# Editing an antibody Fv against a Terrabacteria response regulator

The target is a response regulator transcription factor from the Terrabacteria group, possibly a single domain of it.

Target sequence: MSQKPDSEQGGRLDRLTSREREILECIVGGQSNKEIAATLLISEKTVKNHVSNILRKLELADRTQAAIYALKRGVAGRRLNE

Starting Fv, numbered sequentially along each chain: VH: EVQLVQSGAEVKKPGASVKVSCKASGYNIKRHILYWVRQAPGQGLEWIGEIFLLYDLINFNEKFKSRATLTVDTSTSTAYLELSSLRSEDTAVYYCARFLLNTYWGQGTLVTVSS VL: DIQMTQSPSSLSASVGDRVTITCKASQNVYFWLAWFQQKPGKAPKGLIRSTDILQSGVPSRFSGSGSGTDFTLTISSLQPEDFATYYCQQFGLVPITFGQGTKVEIK

A model of the two together, with the target as the first chain:
Amino acid sequence: MSQKPDSEQGGRLDRLTSREREILECIVGGQSNKEIAATLLISEKTVKNHVSNILRKLELADRTQAAIYALKRGVAGRRLNE
Amino acid sequence: EVQLVQSGAEVKKPGASVKVSCKASGYNIKRHILYWVRQAPGQGLEWIGEIFLLYDLINFNEKFKSRATLTVDTSTSTAYLELSSLRSEDTAVYYCARFLLNTYWGQGTLVTVSS
Amino acid sequence: DIQMTQSPSSLSASVGDRVTITCKASQNVYFWLAWFQQKPGKAPKGLIRSTDILQSGVPSRFSGSGSGTDFTLTISSLQPEDFATYYCQQFGLVPITFGQGTKVEIK
């Protein structure tokens, strides 16, 4: 999929459900799907489905990109080039 | 059980430095953002800065950037805030807090700066 | 820097009342808004993260809503233990900023 710059700019984050935002926080914390499942008391299968939906909604290729995206524009709003 | 336990109250003179500790237990200190926040008497909350070791990330409120240092000793799971060139307006309760998922706060450390 | 403005600055209410506190951000913070409770002499306690996600151990009478720049904390049936000051906090952009607080007093 295209990895376009985030024009309009946090609009993709608005697509996430509350559950998807929780999972994204776990991804920022470096958790595996097994760890996320334990943290949120849901199945690994459910976690995988949510991770896939997050990646699709954010138009990102993998969970590392999702963590970085969130740190820069969402969950943290952080500068990472320090 | 997540706990953040801070060092005891300090009394300092203007121009001195203070180093406040925050010992984390019940989680991996590297995997969460740790904030430092202060609250002057009768005032609201003011963010000083943060550290997130997983990404080698340190950010400061510009107000404190020239005087504040944030470090973590991973062997003891202890975070430190050092604030130098203290002034009377730095009198406050200083808190550490874990961010991401549930938020947990330390009990606070009163720092009093008086001439 | 993002300014966070809470309304009202204080309120008095009776046990059982529905209490609503609002928080306005000077810029879009999306869903990255948290609510904290603080009692006199105590550390803040997290209530709600990411607009509407209730933190563990927080009673279900607390709820959050909103998005973008306008956010609301609701206490559906005020209890005596809810006497406290409530703060909103945005975490969408550094520096992290807090609202000035809303003091809730029980009549």
């Amino acid at each position: 999929m295209s990895q376009k710059p985030d024009s309009e700019q946090g609009g993709r984050l608005d697509r996430l459900t509350s559950r998807e935002r929780e999972i994204l926080e776990c991804i920022v914390g470096g958790q595996s799907n097994k760890e996320i499942a334990a943290t949120l008391l849901i199945s690994e299968k459910t976690v995988k489905n949510h991770v896939s939906n997050i990646l699709r909604k954010l138009e990102l290729a993998d969970r590392t990109q999702a963590a970085i995206y969130a740190l820069k524009r969402g969950v943290a709003g952080r500068r990472l080039n320090e | 059980e997540v706990q953040l336990v801070q060092s005891g109250a300090e009394v300092k003179k203007p121009g001195a430095s203070v180093k406040v500790s925050c010992k984390a237990s019940g989680y991996n200190i590297k995997r969460h953002i740790l904030y430092w926040v202060r609250q002057a008497p009768g005032q609201g909350l003011e963010w000083i800065g943060e550290i997130f070791l997983l990404y080698d990330l340190i950010n400061f409120n510009e107000k404190f950037k020239s005087r504040a240092t944030l470090t973590v000793d991973t062997s003891t799971s202890t975070a430190y805030l050092e604030l130098s060139s203290l002034r009377s307006e730095d009198t406050a309760v200083y808190y550490c807090a874990r961010f991401l998922l549930n938020t947990y706060w330390g009990q606070g450390t009163l720092v009093t700066v008086s001439s | 820097d993002i300014q966070m403005t809470q309304s009202p600055s204080s309120l008095s209410a009776s046990v059982g009342d529905r209490v609503t506190i609002t928080c306005k951000a000077s810029q879009n913070v999306y869903f990255w808004l948290a609510w904290f409770q603080q009692k006199p002499g105590k550390a803040p306690k997290g209530l709600i993260r990411s607009t509407d996600i209730l933190q563990s151990g927080v009673p279900s009478r607390f709820s959050g809503s909103g998005s973008g720049t306008d956010f609301t904390l609701t206490i559906s049936s005020l209890q005596p233990e809810d006497f406290a000051t409530y703060y909103c906090q945005q975490f969408g952009l550094v520096p992290i900023t807090f609202g000035q607080g809303t003091k809730v007093e029980i009549k």

All structures and outcomes here are computed predictions, and none has been checked by experiment.

## VH Y55W, L100Y; VL W32M, I96V

How do larger VH and smaller VL side chains fare?

Result: The variant underperforms the starting design in silico. VH Trp55 keeps tyrosine's hydrogen bond to the target's Val28 backbone but trades packing against Val28 for Ala67 and Leu80. VL Met32 loses tryptophan's contacts with target Arg21 and Val75, a possible cost.

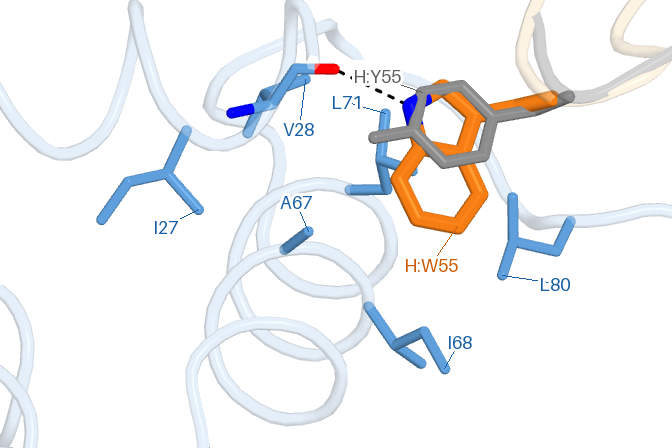
VH Y55W near target Val28, Ala67, Leu71 and Leu80, with the old side chain gray, the new orange and target residues blue. Dashes in these pictures mark polar contacts in a single prediction; the text counts only contacts that most of the models share.

## VH L100F; VL F31M

What if CDR-H3 gains a ring and CDR-L1 loses one?

Result: Predicted binding is far worse, with no reliable pose. In the incumbent, still the starting design, VH Leu100 rests against target Glu25 and Val28, and VL Phe31 against Asp14 and Arg21. Either replacement could spoil the fit.

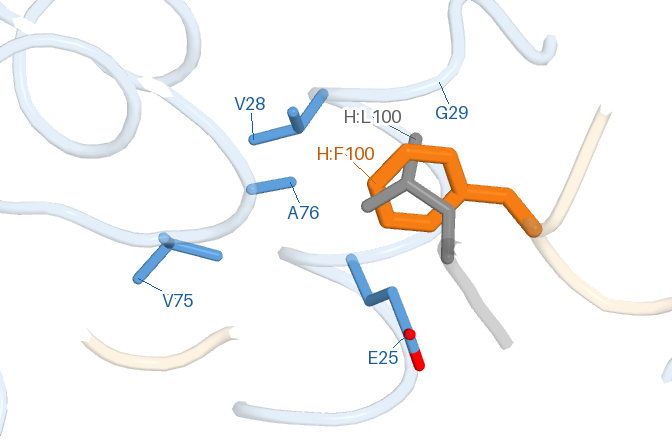
VH L100F beside target Glu25 and Val28.

## VH R31K, N59D; VL I96L

Can lysine replace a CDR-H1 arginine in this combination?

Result: The edits are predicted to be harmful. VH Arg31 formed a salt bridge with target Glu35 and a hydrogen bond to the Gly30 backbone. Lys31 makes neither, suggesting that charge alone is insufficient. VH Asp59 does gain contact with target Arg78.

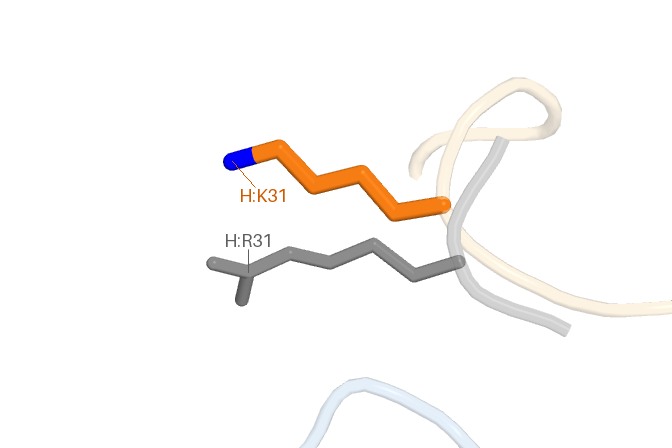
VH R31K, with the old binder laid onto the new pose and no target residue close enough to draw.

## VH I33R, F99Y; VL Y30A

How do two polar VH replacements and a shorter CDR-L1 side chain compare?

Result: The model finds this variant much less likely to bind. VH Tyr99 gains a hydrogen bond to target Glu25, but the pose shifts and VH Leu100 loses that residue. VH Arg33 only grazes a largely nonpolar patch, probably a poor setting for a charge. VL Ala30 meets target Leu13 instead of Gly10.

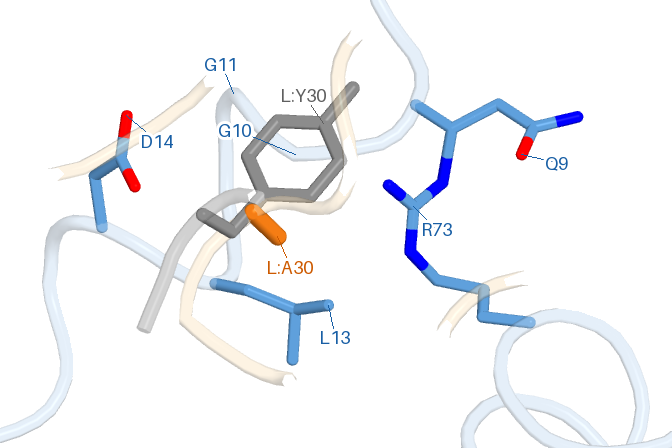
VL Y30A near target Gly10 and Leu13.

## VH L100P; VL T51A, I96L

What does a CDR-H3 proline do alongside two VL edits?

Result: This set underperforms in silico. VH Pro100 keeps target Glu25 but loses Val28, perhaps lacking leucine's reach. Neither edited VL residue makes steady target contact.

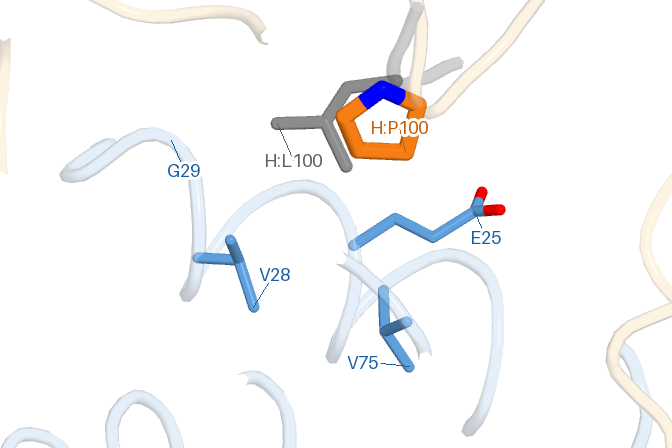
VH L100P beside target Glu25 and Val28.

## VH Y35M, L54S; VL D52Y

What happens when three contacting residues change chemistry?

Result: The combination is predicted to be severely damaging, and no dependable complex emerges. It removes VH Tyr35's hydroxyl, from a residue hydrogen-bonded to target Arg78, and VH Leu54's bulk against Gly29. It also removes the charge that let VL Asp52 form a salt bridge with Arg21.

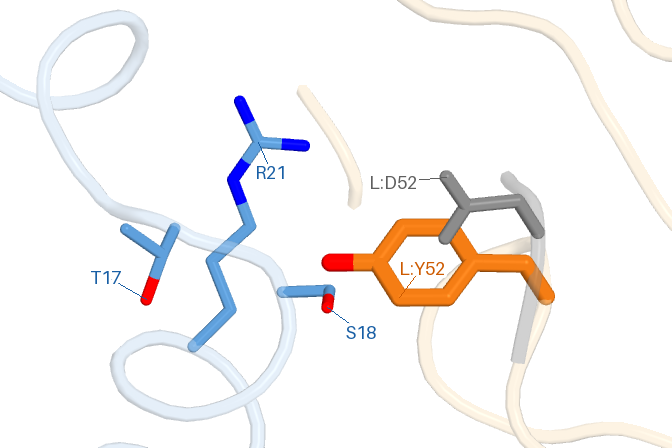
VL D52Y near target Ser18 and Arg21.

## VL Y30W, D52F, G92A, I96T

What follows from editing all three VL loops?

Result: Binding is predicted to be much worse, and the model cannot place the Fv confidently. Both aromatic replacements of VL Asp52 give up the charge that pairs with target Arg21. That is a plausible shared cause, though neither is tested alone.

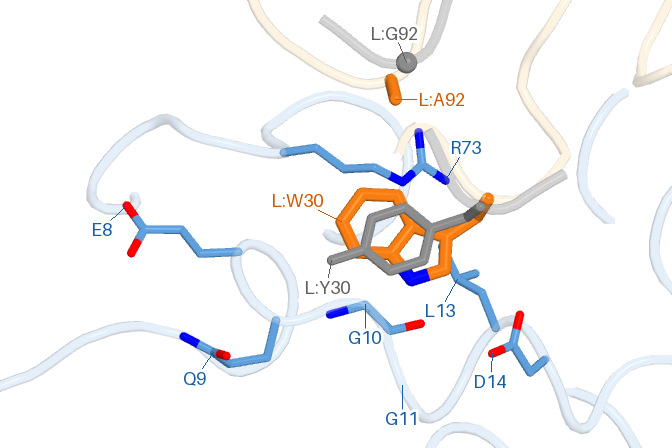
VL Y30W and G92A near target Gly10, Leu13 and Arg73.

## VH I33F; VL L93S

What comes of a ring in CDR-H1 and a serine in CDR-L3?

Result: The variant outperforms in silico and becomes the incumbent. VH Ile33 only brushed the target, whereas Phe33 lies against Leu71 and Arg78. A flat ring can suit both leucine and an arginine side chain, which may explain the gain. VL Ser93 remains peripheral, and VH Leu101 adds a backbone hydrogen bond to target Glu25.

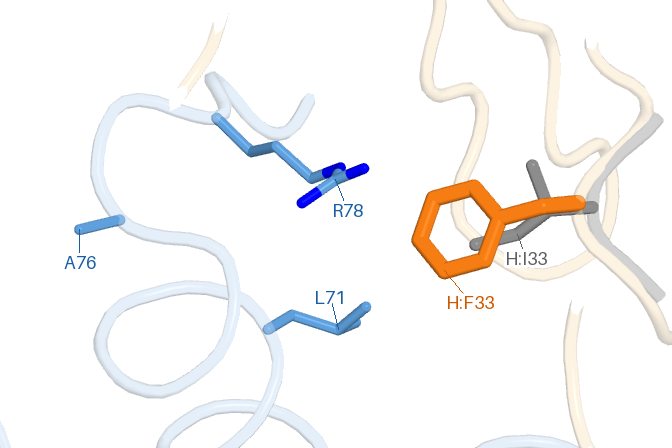
VH I33F with target Leu71, Ala76 and Arg78.

## VH R31S, F33V; VL I53L

How does a smaller CDR-H1 surface fare with a CDR-L2 isomer swap?

Result: By the model, binding is far less likely, with no trustworthy pose. VH Ser31 cannot reproduce the salt bridge to target Glu35, and Val33 lacks the ring that covered Leu71. The VL edit also reshapes a side chain touching target Ser18 and Glu22.

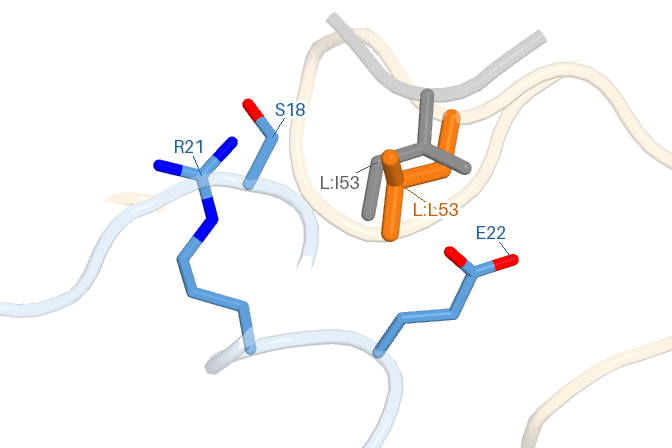
VL I53L near target Ser18, Arg21 and Glu22.

## VH Y55F; VL I53K, G92Y

What if a hydroxyl goes while VL gains charge and bulk?

Result: These edits are predicted to be very harmful, and the pose moves. VH Phe55 loses the hydrogen bond to target Val28. VL Lys53 forms a salt bridge with Glu22 but approaches the like-charged Arg19. VL Tyr92 loses glycine's backbone hydrogen bond to Ala76.

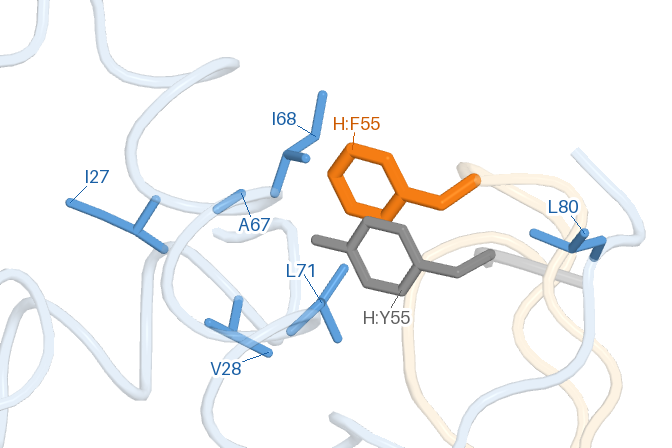
VH Y55F near target Val28, Ala67 and Leu71.

## VH L100I; VL Y30G

What do altered branching in CDR-H3 and a CDR-L1 glycine bring?

Result: The variant is predicted to bind worse. Like proline, VH Ile100 keeps target Glu25 but loses Val28, hinting that shape matters here. VL Gly30 gives up tyrosine's contact with target Gly10.

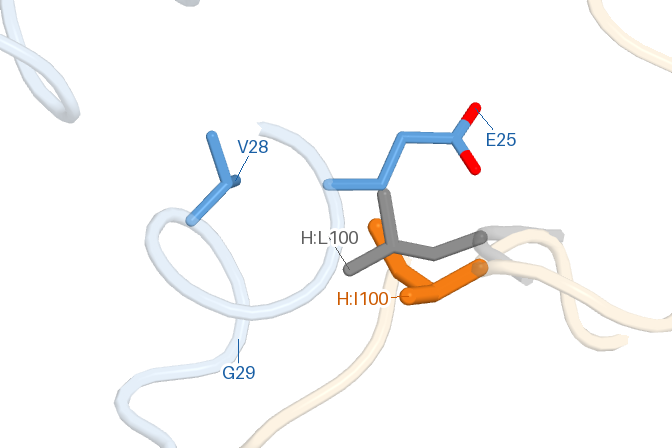
VH L100I beside target Glu25 and Val28.

## VH K30R, F99W; VL T51A, F91L

What happens when residues with little target contact change?

Result: Together they are predicted to be advantageous, giving a new incumbent. VH Trp99 and VL Leu91 only skim target Arg78, and the other two make no steady contact. VL Tyr30 gains target Leu13, but other contacts disappear, so the interface offers no clear explanation.

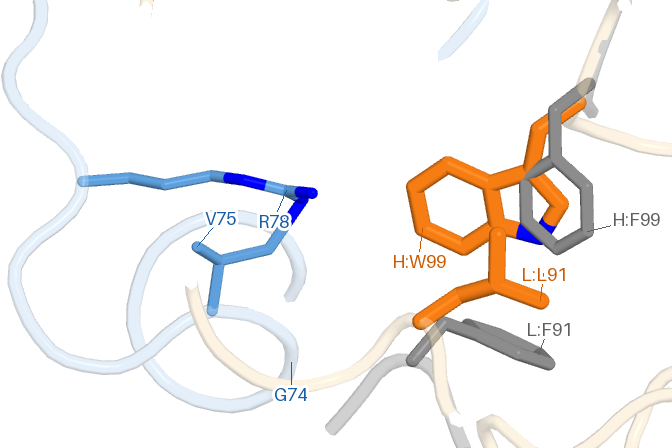
VL F91L and VH F99W near target Gly74, Val75 and Arg78.

## VH E50R, D56P, N59Y; VL F31L

How does a set containing a CDR-H2 charge reversal perform?

Result: It underperforms badly in silico. VH Arg50 forfeits glutamate's salt bridge with target Arg78, and repulsion may contribute to the shifted pose. VH Tyr59 gains Arg78 and Glu82, but Phe33 loses Leu71. VL Leu31 retains target Leu13 and Arg21.

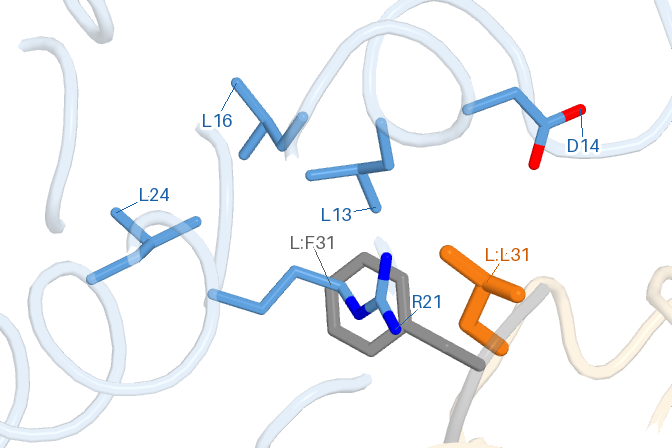
VL F31L near target Leu13 and Arg21.

## VH Y55L; VL Y30G

What if two interface tyrosines lose their rings?

Result: The pair is predicted to be damaging. VH Leu55 loses the hydrogen bond to target Val28 and the packing against Val28 and Leu71. VL Gly30 abandons Gly10, Leu13 and Arg73. Either loss could account for the decline.

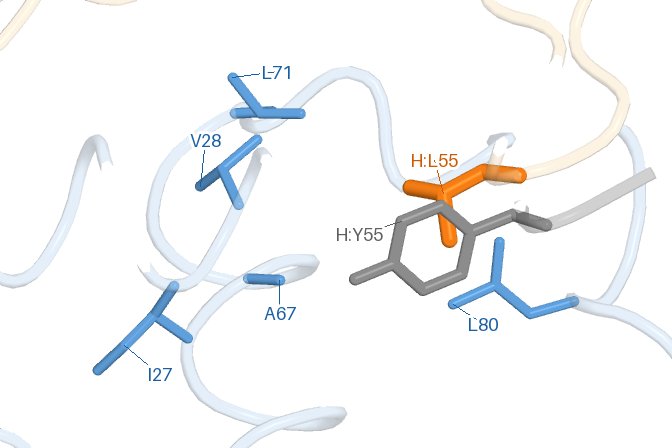
VH Y55L near target Val28, Leu71 and Leu80.

## VH F52L; VL Y30L, F31Y, I53M

How do these exchanges of aromatic and aliphatic side chains fare?

Result: The model rates binding as less likely. VH Leu52 loses target Val28, and VL Leu30 keeps Gly10 but not Leu13 or Arg73, suggesting that the rings supplied useful surface. VL Tyr31 preserves its contacts, and Met53 adds target Arg21.

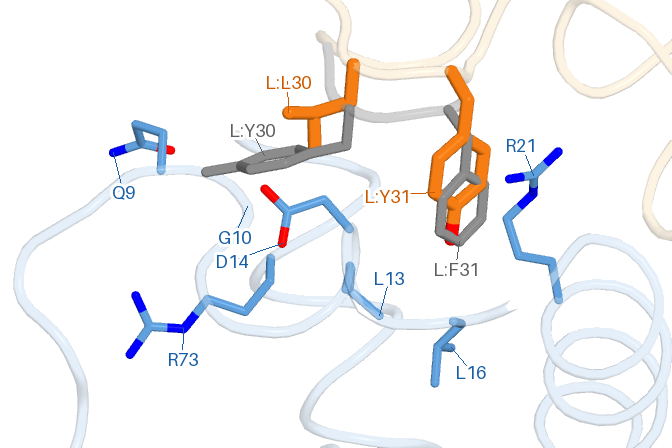
VL Y30L and F31Y near target Gly10, Leu13, Arg21 and Arg73.

## VH D56N; VL F31W, S93Y

What do larger VL aromatics and a neutralized VH aspartate do?

Result: The edits are predicted to be harmless but offer no gain, so the incumbent stays. VL Trp31 still covers target Leu13 and Arg21. VL Tyr93 exchanges a backbone hydrogen bond to Gly74 for contact with Ala76, while VH Asn56 has no steady partner.

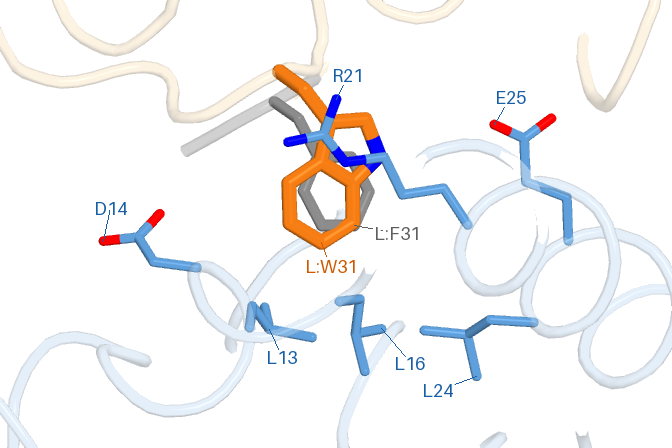
VL F31W near target Leu13 and Arg21.

## VH H32F, T103I; VL I96L

What comes of nonpolar replacements outside the main contacts?

Result: This variant is predicted to bind better and becomes the incumbent. Neither edited VH residue steadily touches the target, and VL Leu96 only grazes Arg73. VH Asp56 and Ile58 gain backbone hydrogen bonds to target Asn81, so the benefit may be indirect. VL I96L also appeared in two poorer variants and cannot be credited alone.

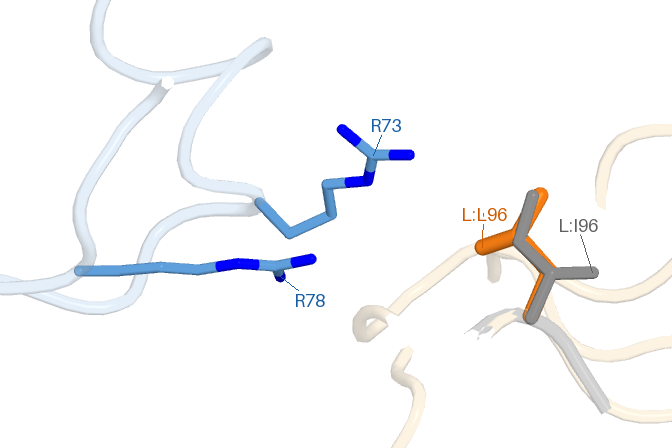
VL I96L near target Arg73 and Arg78.

## What the predictions favor against this target

The best design carries VH K30R, H32F, I33F, F99W and T103I with VL T51A, F91L, L93S and I96L. It far outperforms the start in silico, with a confidently modelled interface.

Final sequence: VH: EVQLVQSGAEVKKPGASVKVSCKASGYNIRRFFLYWVRQAPGQGLEWIGEIFLLYDLINFNEKFKSRATLTVDTSTSTAYLELSSLRSEDTAVYYCARWLLNIYWGQGTLVTVSS VL: DIQMTQSPSSLSASVGDRVTITCKASQNVYFWLAWFQQKPGKAPKGLIRSADILQSGVPSRFSGSGSGTDFTLTISSLQPEDFATYYCQQLGSVPLTFGQGTKVEIK

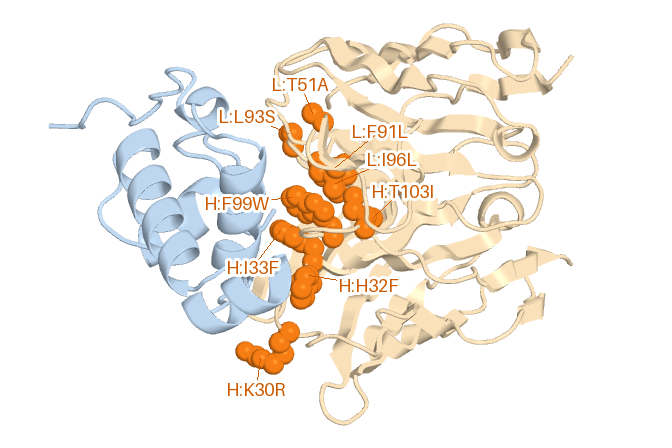
The whole final complex, with the target pale blue, the binder pale orange and side chains that differ from the start as orange spheres.

Every variant combines edits, so preferences at individual positions are inferences. The predictions favor aromatic cover of target Val28 and Leu71 by VH Phe33, Phe52 and Tyr55, with Tyr55 also hydrogen-bonding to the Val28 backbone. Leucines at VH 100 and 101 suit the helical surface around Glu25. VL Tyr30 and Phe31 cover target Leu13, and tryptophan appears tolerated at VL 31.

The favored charge pairs are VH Arg31 with target Glu35, VL Asp52 with Arg21, and VL framework Arg49 with Glu22.

The model argues against removing the VH Arg31 or VL Asp52 salt bridges, reversing VH Glu50's charge, or replacing VH Tyr55, VH Leu100 or VL Tyr30. Its gains come from variants that leave the established contacts' side chains in place and edit positions with little or no target contact.